Engineer: The target is pyrroloquinoline quinone biosynthesis protein D, and the binder is a nanobody directed at a site made of helices, strands and loops.

Target sequence: MTADTAKEADTTPAATPPWRPALAPPRRPPALAPAVHFRHDRVRDADLLVLPERVVVLRGTAGEILRLCDGIRDVDAIVADLAGRFPGAPVATEVPAFLGRLRREGWLR

Starting nanobody: QVQLQESGGGLVQPGGSLRLSCAASGFTVNDYNMYWVRQAPGEGREWVSVINRGSGTAYYADSVKGRFTIARDNVKNTLYLLMDSLKSDDTAVYYCAASKSFFMLDDDTAHWGQGTQVTVSS

How do they meet?

Analyst: All structures and outcomes here are computed, and none has been checked by experiment. Numbering runs sequentially along each chain, with no antibody scheme. The binder's CDR3 lies across target Val56 to Ile65 and Phe86 to Phe98, while CDR2 meets the target loop around Pro87. Framework residues also reach target Asp45, Arg59 and Thr61.

Engineer: What does Y59R/D107N do?

Analyst: Predicted affinity is lower than for the starting design. Binder Tyr59 packs and hydrogen-bonds along the target's Phe86 to Ala89 loop, and binder Asp107 forms a salt bridge with target Arg59. The variant gives up both the ring and the negative charge, but cannot be placed reliably, so its contacts are unknown.

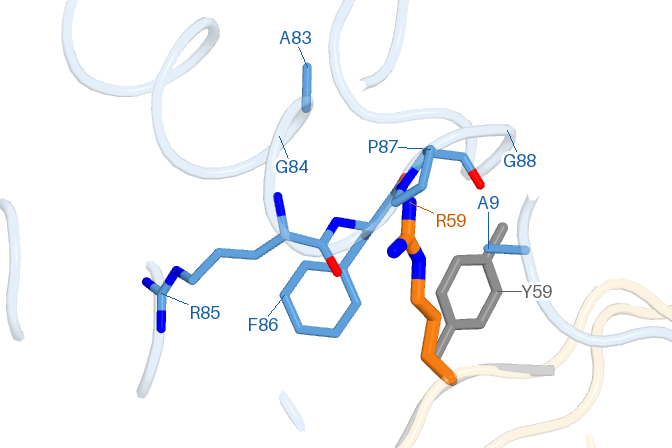
Y59R is overlaid on the earlier pose near target Phe86 and Pro87, with the old side chain gray, the new one orange and target residues blue. Here and below, any dashes link polar atoms that lie close in one sampled model; the text follows the consensus of the predictions, so the two can differ.

Engineer: And T57Y/F103N?

Analyst: The modelled interface deteriorates, and no dependable pose emerges. Binder Thr57 only grazes target Pro87, whereas binder Phe103 sits among target Thr61, Ile65, Phe86, Val91 and Val95. Polar asparagine probably suits that largely hydrophobic patch poorly, although T57Y may contribute.

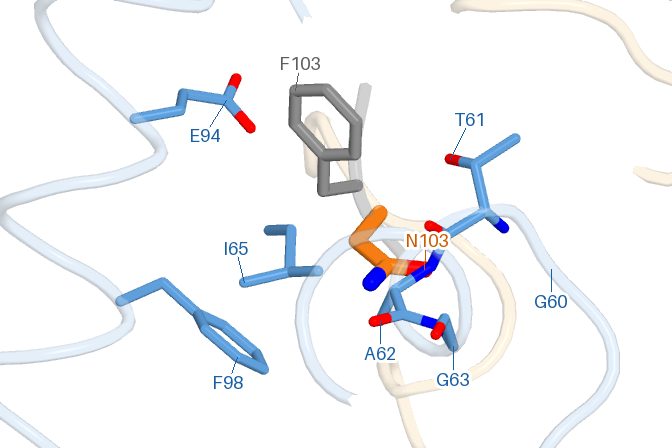
F103N is overlaid on the earlier pose beside target Thr61, Ile65 and Glu94.

Engineer: How does N33P/L105G fare?

Analyst: Predicted affinity is higher, and this variant becomes the running best. Binder position 33, in CDR1, has no stable target contact before or after. Binder Leu105 lies against target Val56, Leu58, Ala62 and Phe98, while glycine merely brushes Ala62. The pose shifts: binder Tyr35 gains packing and hydrogen bonds with target Thr61, and binder Trp47, Tyr59 and Asp107 lose some packing. The new seating may outweigh those losses, but neither mutation can be credited alone.

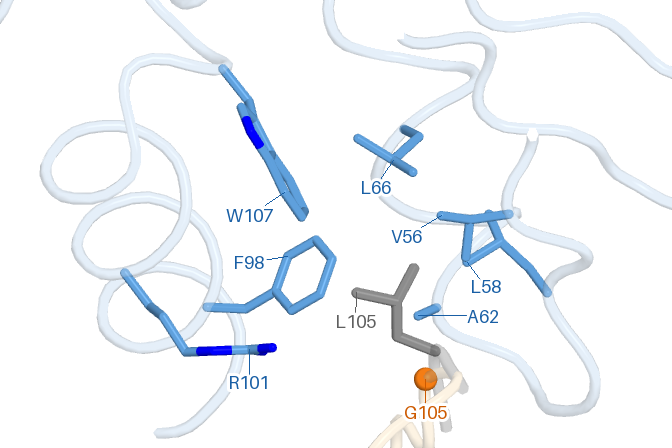
L105G is shown with target Val56, Leu58, Ala62 and Phe98.

Engineer: What about S101R/M104W on that design?

Analyst: The modelled interface deteriorates. The binder's new Arg101 lies against the target's own Arg101, bringing positive charges together. Binder Trp104 keeps methionine's backbone hydrogen bonds and adds packing on target Arg59, but binder Tyr35 loses its hydrogen bonds to target Thr61. Either the repulsion or that loss could be responsible.

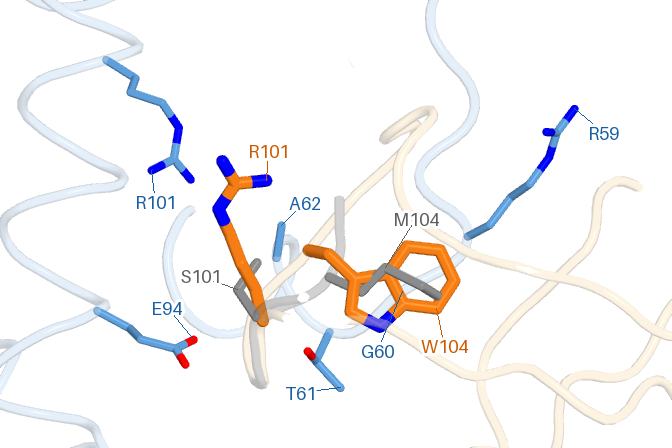
S101R/M104W is shown with target Arg59, Gly60, Glu94 and Arg101.

Engineer: What happens with D106G/D107K?

Analyst: Predicted affinity is much lower. In the running best, binder Asp106 rests on target Val56 and forms a salt bridge with target Arg59, while binder Asp107 skims target Arg101. The variant has no trustworthy pose. Removing both acids and adding lysine plausibly makes CDR3 a poor match for those arginines.

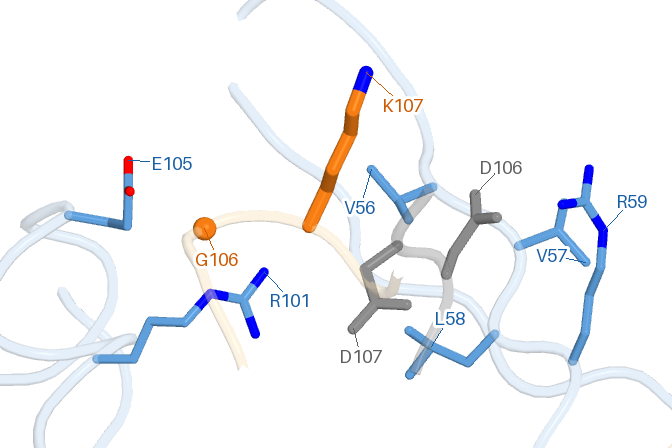
D106G/D107K is overlaid on the earlier pose near target Val56, Arg59 and Arg101.

Engineer: And M104L/D106L?

Analyst: The modelled interface deteriorates sharply. Binder Leu104 preserves the packing on target Gly60 and the backbone bonding. Binder Leu106, however, trades the Val56 contact and Arg59 salt bridge for packing on target Arg101, and binder Phe103 loses touch with target Val95. The missing charge is a likely cause, though it is not isolated.

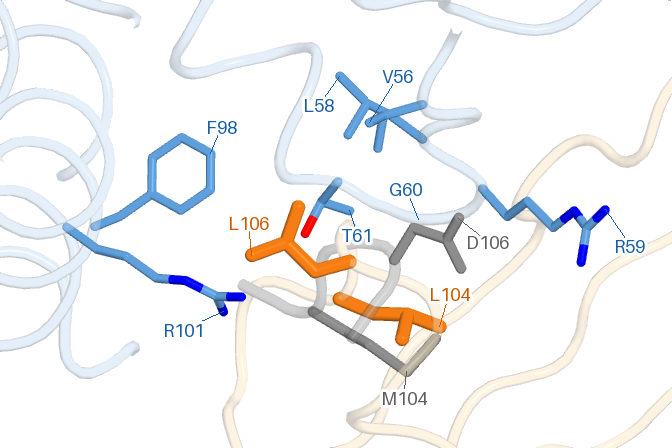
M104L/D106L is shown with target Val56, Arg59, Gly60 and Arg101.

Engineer: How does Y35T/V50I compare?

Analyst: It has far lower predicted affinity, and its placement is uncertain. Binder Tyr35 packs against target Gly60 and Thr61 and hydrogen-bonds to the latter, which binder Val50 hardly reaches. Threonine is probably too short to replace the tyrosine, although the bulkier isoleucine could also interfere.

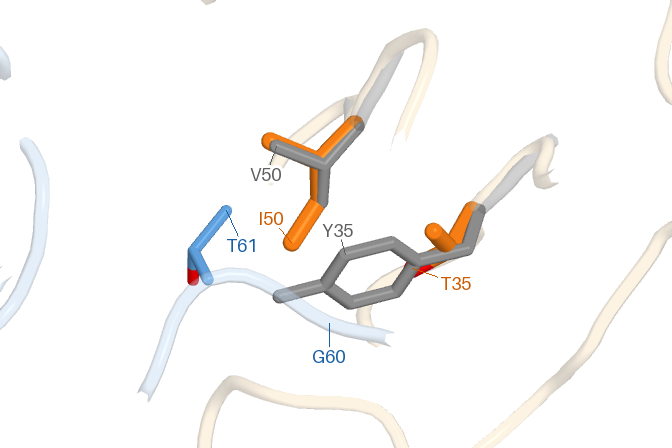
Y35T/V50I is overlaid on the earlier pose beside target Gly60 and Thr61.

Engineer: What comes of N52V/S101T?

Analyst: The modelled interface improves, so both mutations join the running best. In CDR2, Val52 replaces asparagine's hydrogen bond to the target Gly88 backbone with packing on that residue. In CDR3, Thr101 rests against target Glu94, which serine only grazes. Small branched side chains may fit these spots more snugly, but their separate shares are unknown.

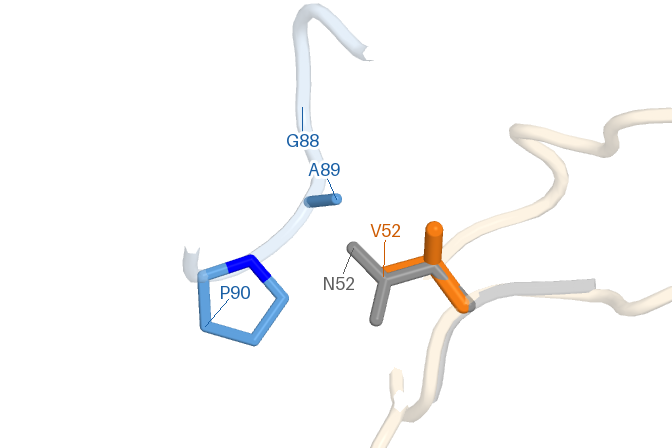
N52V is shown with target Gly88, Ala89 and Pro90.

Engineer: And F102W/M104D?

Analyst: Predicted affinity is far lower, with no reliable pose. Binder Phe102 fits against target Phe86, Ala89 and Pro90, and binder Met104 lies over target Arg59 and Gly60. Both also hydrogen-bond to the target through their backbones. Tryptophan may be too large, or aspartate may be costly to bury against the target backbone, even with an arginine nearby.

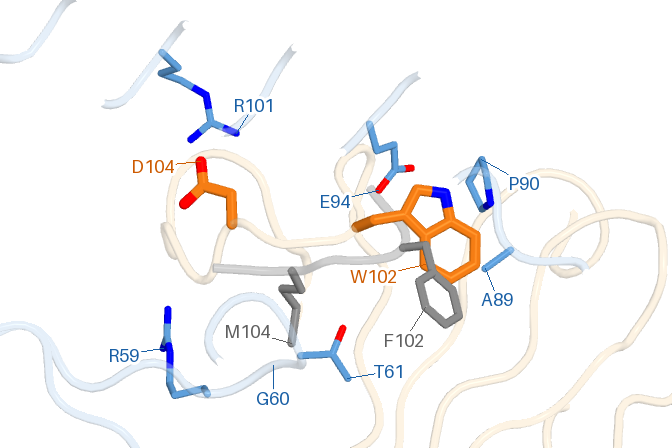
F102W/M104D is overlaid on the earlier pose near target Arg59, Gly60, Ala89 and Pro90.

Engineer: What does G56S/M104F give?

Analyst: The modelled interface deteriorates. Binder position 56, in CDR2, makes no lasting contact either way. Binder Phe104 keeps the backbone bonds to target Thr61 and Ala62 and the packing on Gly60, but lacks methionine's contact with target Arg59. A flexible chain may follow this surface better than a ring, though the evidence is thin.

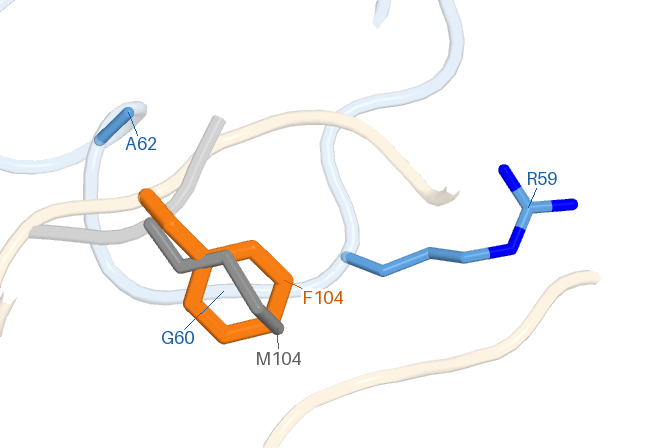
M104F is shown with target Arg59, Gly60 and Ala62.

Engineer: How about Y35N/F102H?

Analyst: Predicted affinity is much lower, and the new contacts cannot be read with confidence. The mutations replace binder Tyr35, at target Gly60 and Thr61, and binder Phe102, at target Phe86, Ala89 and Pro90. Smaller, more polar residues probably cover these surfaces less well.

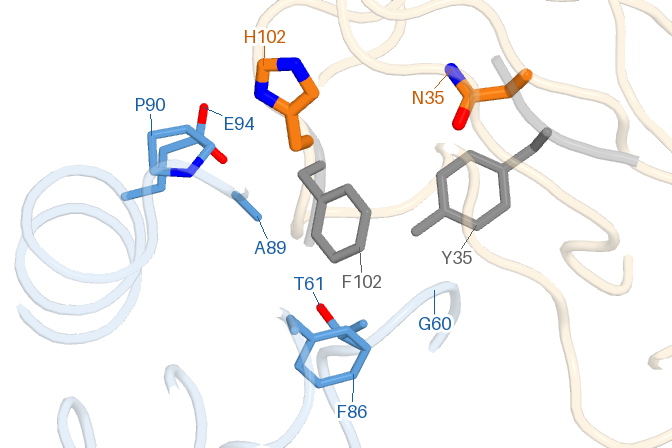
Y35N/F102H is shown with target Thr61, Phe86, Ala89 and Pro90.

Engineer: And Y35H/Y59L?

Analyst: The modelled interface deteriorates greatly, leaving no credible pose. Histidine may not reach target Thr61 as binder Tyr35 does. Leucine lacks both the ring that binder Tyr59 lays on target Phe86 and Pro87 and the hydroxyl for bonding to the Pro87 backbone. Either loss could matter.

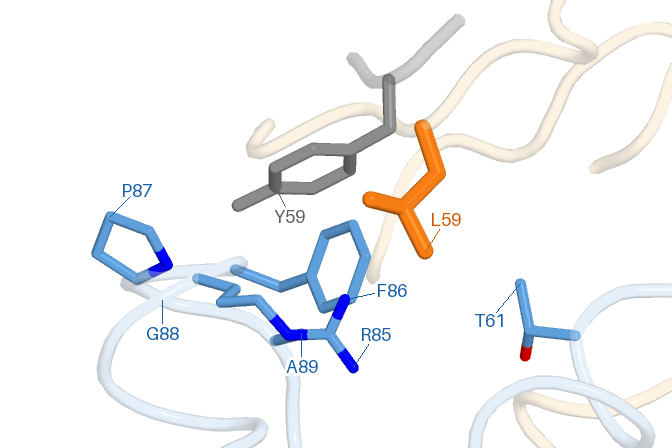
Y59L is shown with target Phe86, Pro87 and Gly88.

Engineer: What is the result of Y59F/F103I?

Analyst: Predicted affinity is far lower, and the pose is again unresolved. Phenylalanine at binder position 59 cannot make tyrosine's hydrogen bond to target Pro87. Isoleucine at 103 is hydrophobic, but may not fill the space by target Ile65, Phe86, Val91 and Val95 as a flat ring does. The two effects cannot be separated.

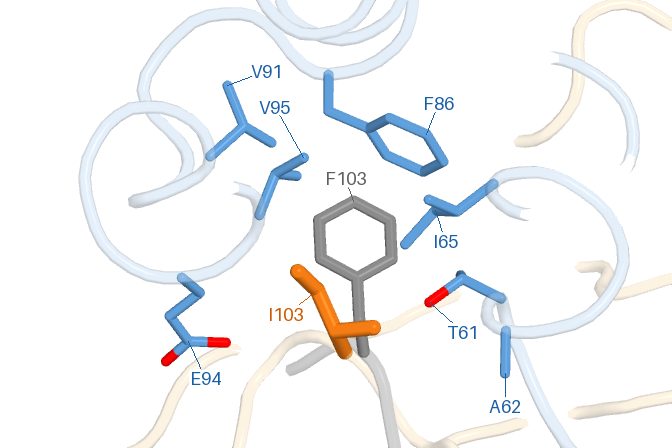
F103I is shown with target Ile65, Phe86, Val91 and Val95.

Engineer: How does G56T/T109S do?

Analyst: Predicted affinity is higher, making this the running best. Neither binder position, in CDR2 and CDR3 respectively, holds a steady contact before or after. Elsewhere, binder Val52 gains packing on target Ala89, and binder Arg45 no longer has its charge close to that of target Arg59. The benefit may be indirect, as contacts at the mutated positions do not explain it.

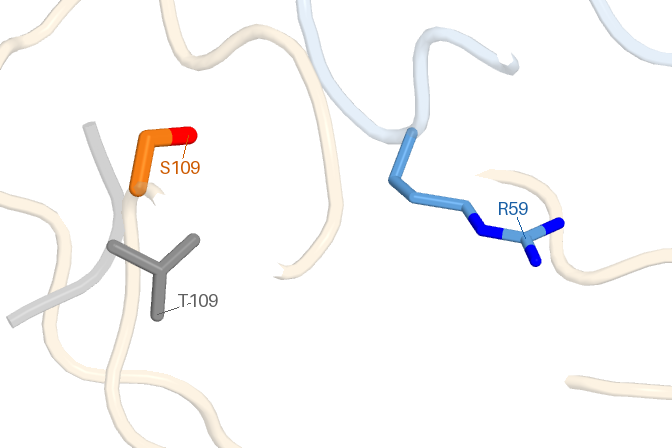
T109S is shown with target Arg59.

Engineer: What about T101S/D106P?

Analyst: The modelled interface deteriorates markedly. Binder Ser101 hydrogen-bonds to target Glu94 instead of packing on it, and binder Pro106 gives up target Val56 and just brushes Arg59. Binder Phe103 gains backbone bonds to target Thr61 and Ala62, yet binder Tyr35 loses its packing and hydrogen bonds with Thr61. Proline may reshape CDR3 as well as removing an acid, though T101S could share the blame.

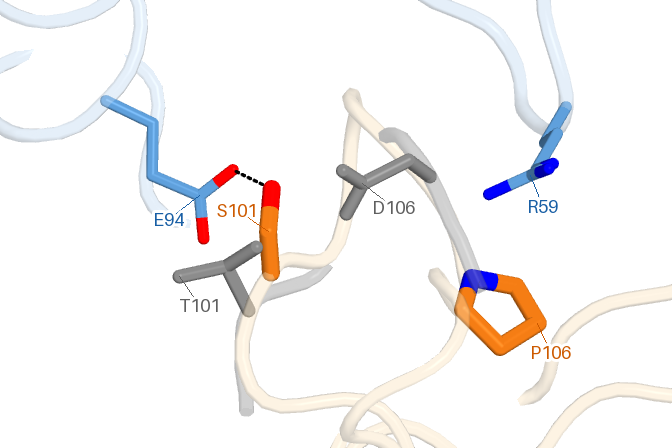
T101S/D106P is shown near target Arg59 and Glu94, with the old binder overlaid on the new pose.

Engineer: And T101S/G105Y?

Analyst: Predicted affinity is much lower. Binder Tyr105 keeps glycine's backbone bond to target Arg59, packs against target Leu58, Ala62 and Phe98, and hydrogen-bonds to target Arg101. Meanwhile binder Ser101 scarcely meets target Glu94, and binder Val52 and Asp106 lose target Ala89 and Val56, respectively. Filling this space may disturb the fit elsewhere, but T101S again clouds the cause.

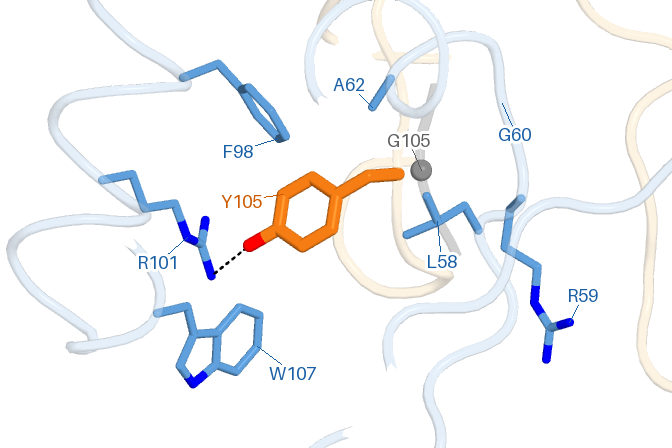
G105Y is shown with target Leu58, Ala62, Phe98 and Arg101.

Engineer: Which design is best overall?

Analyst: The one carrying N33P/N52V/G56T/S101T/L105G/T109S, whose predicted affinity is far higher than that of the start.

Its sequence is: QVQLQESGGGLVQPGGSLRLSCAASGFTVNDYPMYWVRQAPGEGREWVSVIVRGSTTAYYADSVKGRFTIARDNVKNTLYLLMDSLKSDDTAVYYCAASKTFFMGDDDSAHWGQGTQVTVSS

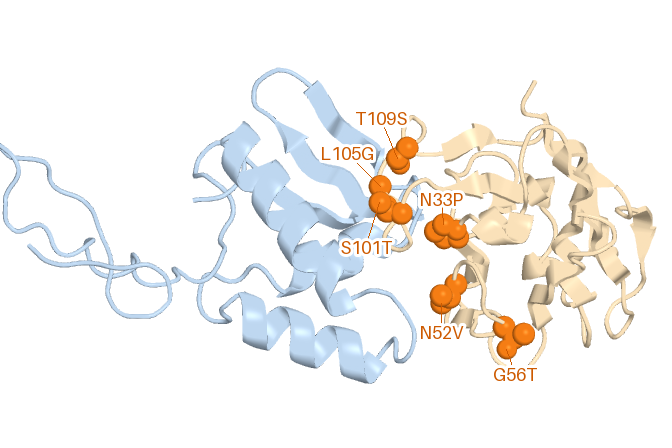
The whole final complex is shown with the target pale blue, the binder pale orange and side chains that differ from the start as orange spheres.

Engineer: So what does this target want from a binder?

Analyst: The predictions favor an aromatic core. Binder Phe102 and Phe103 cover the hydrophobic surface around target Phe86, while binder Tyr35 and Tyr59 combine packing with hydrogen bonds at target Thr61 and Pro87, respectively. Flexible Met104 and tiny Gly105 pair the CDR3 backbone with target Arg59 to Ala62. Acids are favored next, with binder Asp106 on target Val56 and binder Asp107 salt-bridged to target Arg59. Small branched Val52 and Thr101 on the binder add packing at target Ala89 and Glu94.

Because the mutations come in pairs, these single-position preferences are inferences. The predictions argue against replacing those aromatics, even conservatively, removing the acids, or adding positive charge near the target's arginines. They also disfavor variants with bulky side chains at binder position 105 or rings at 104, even when those residues make extra contacts.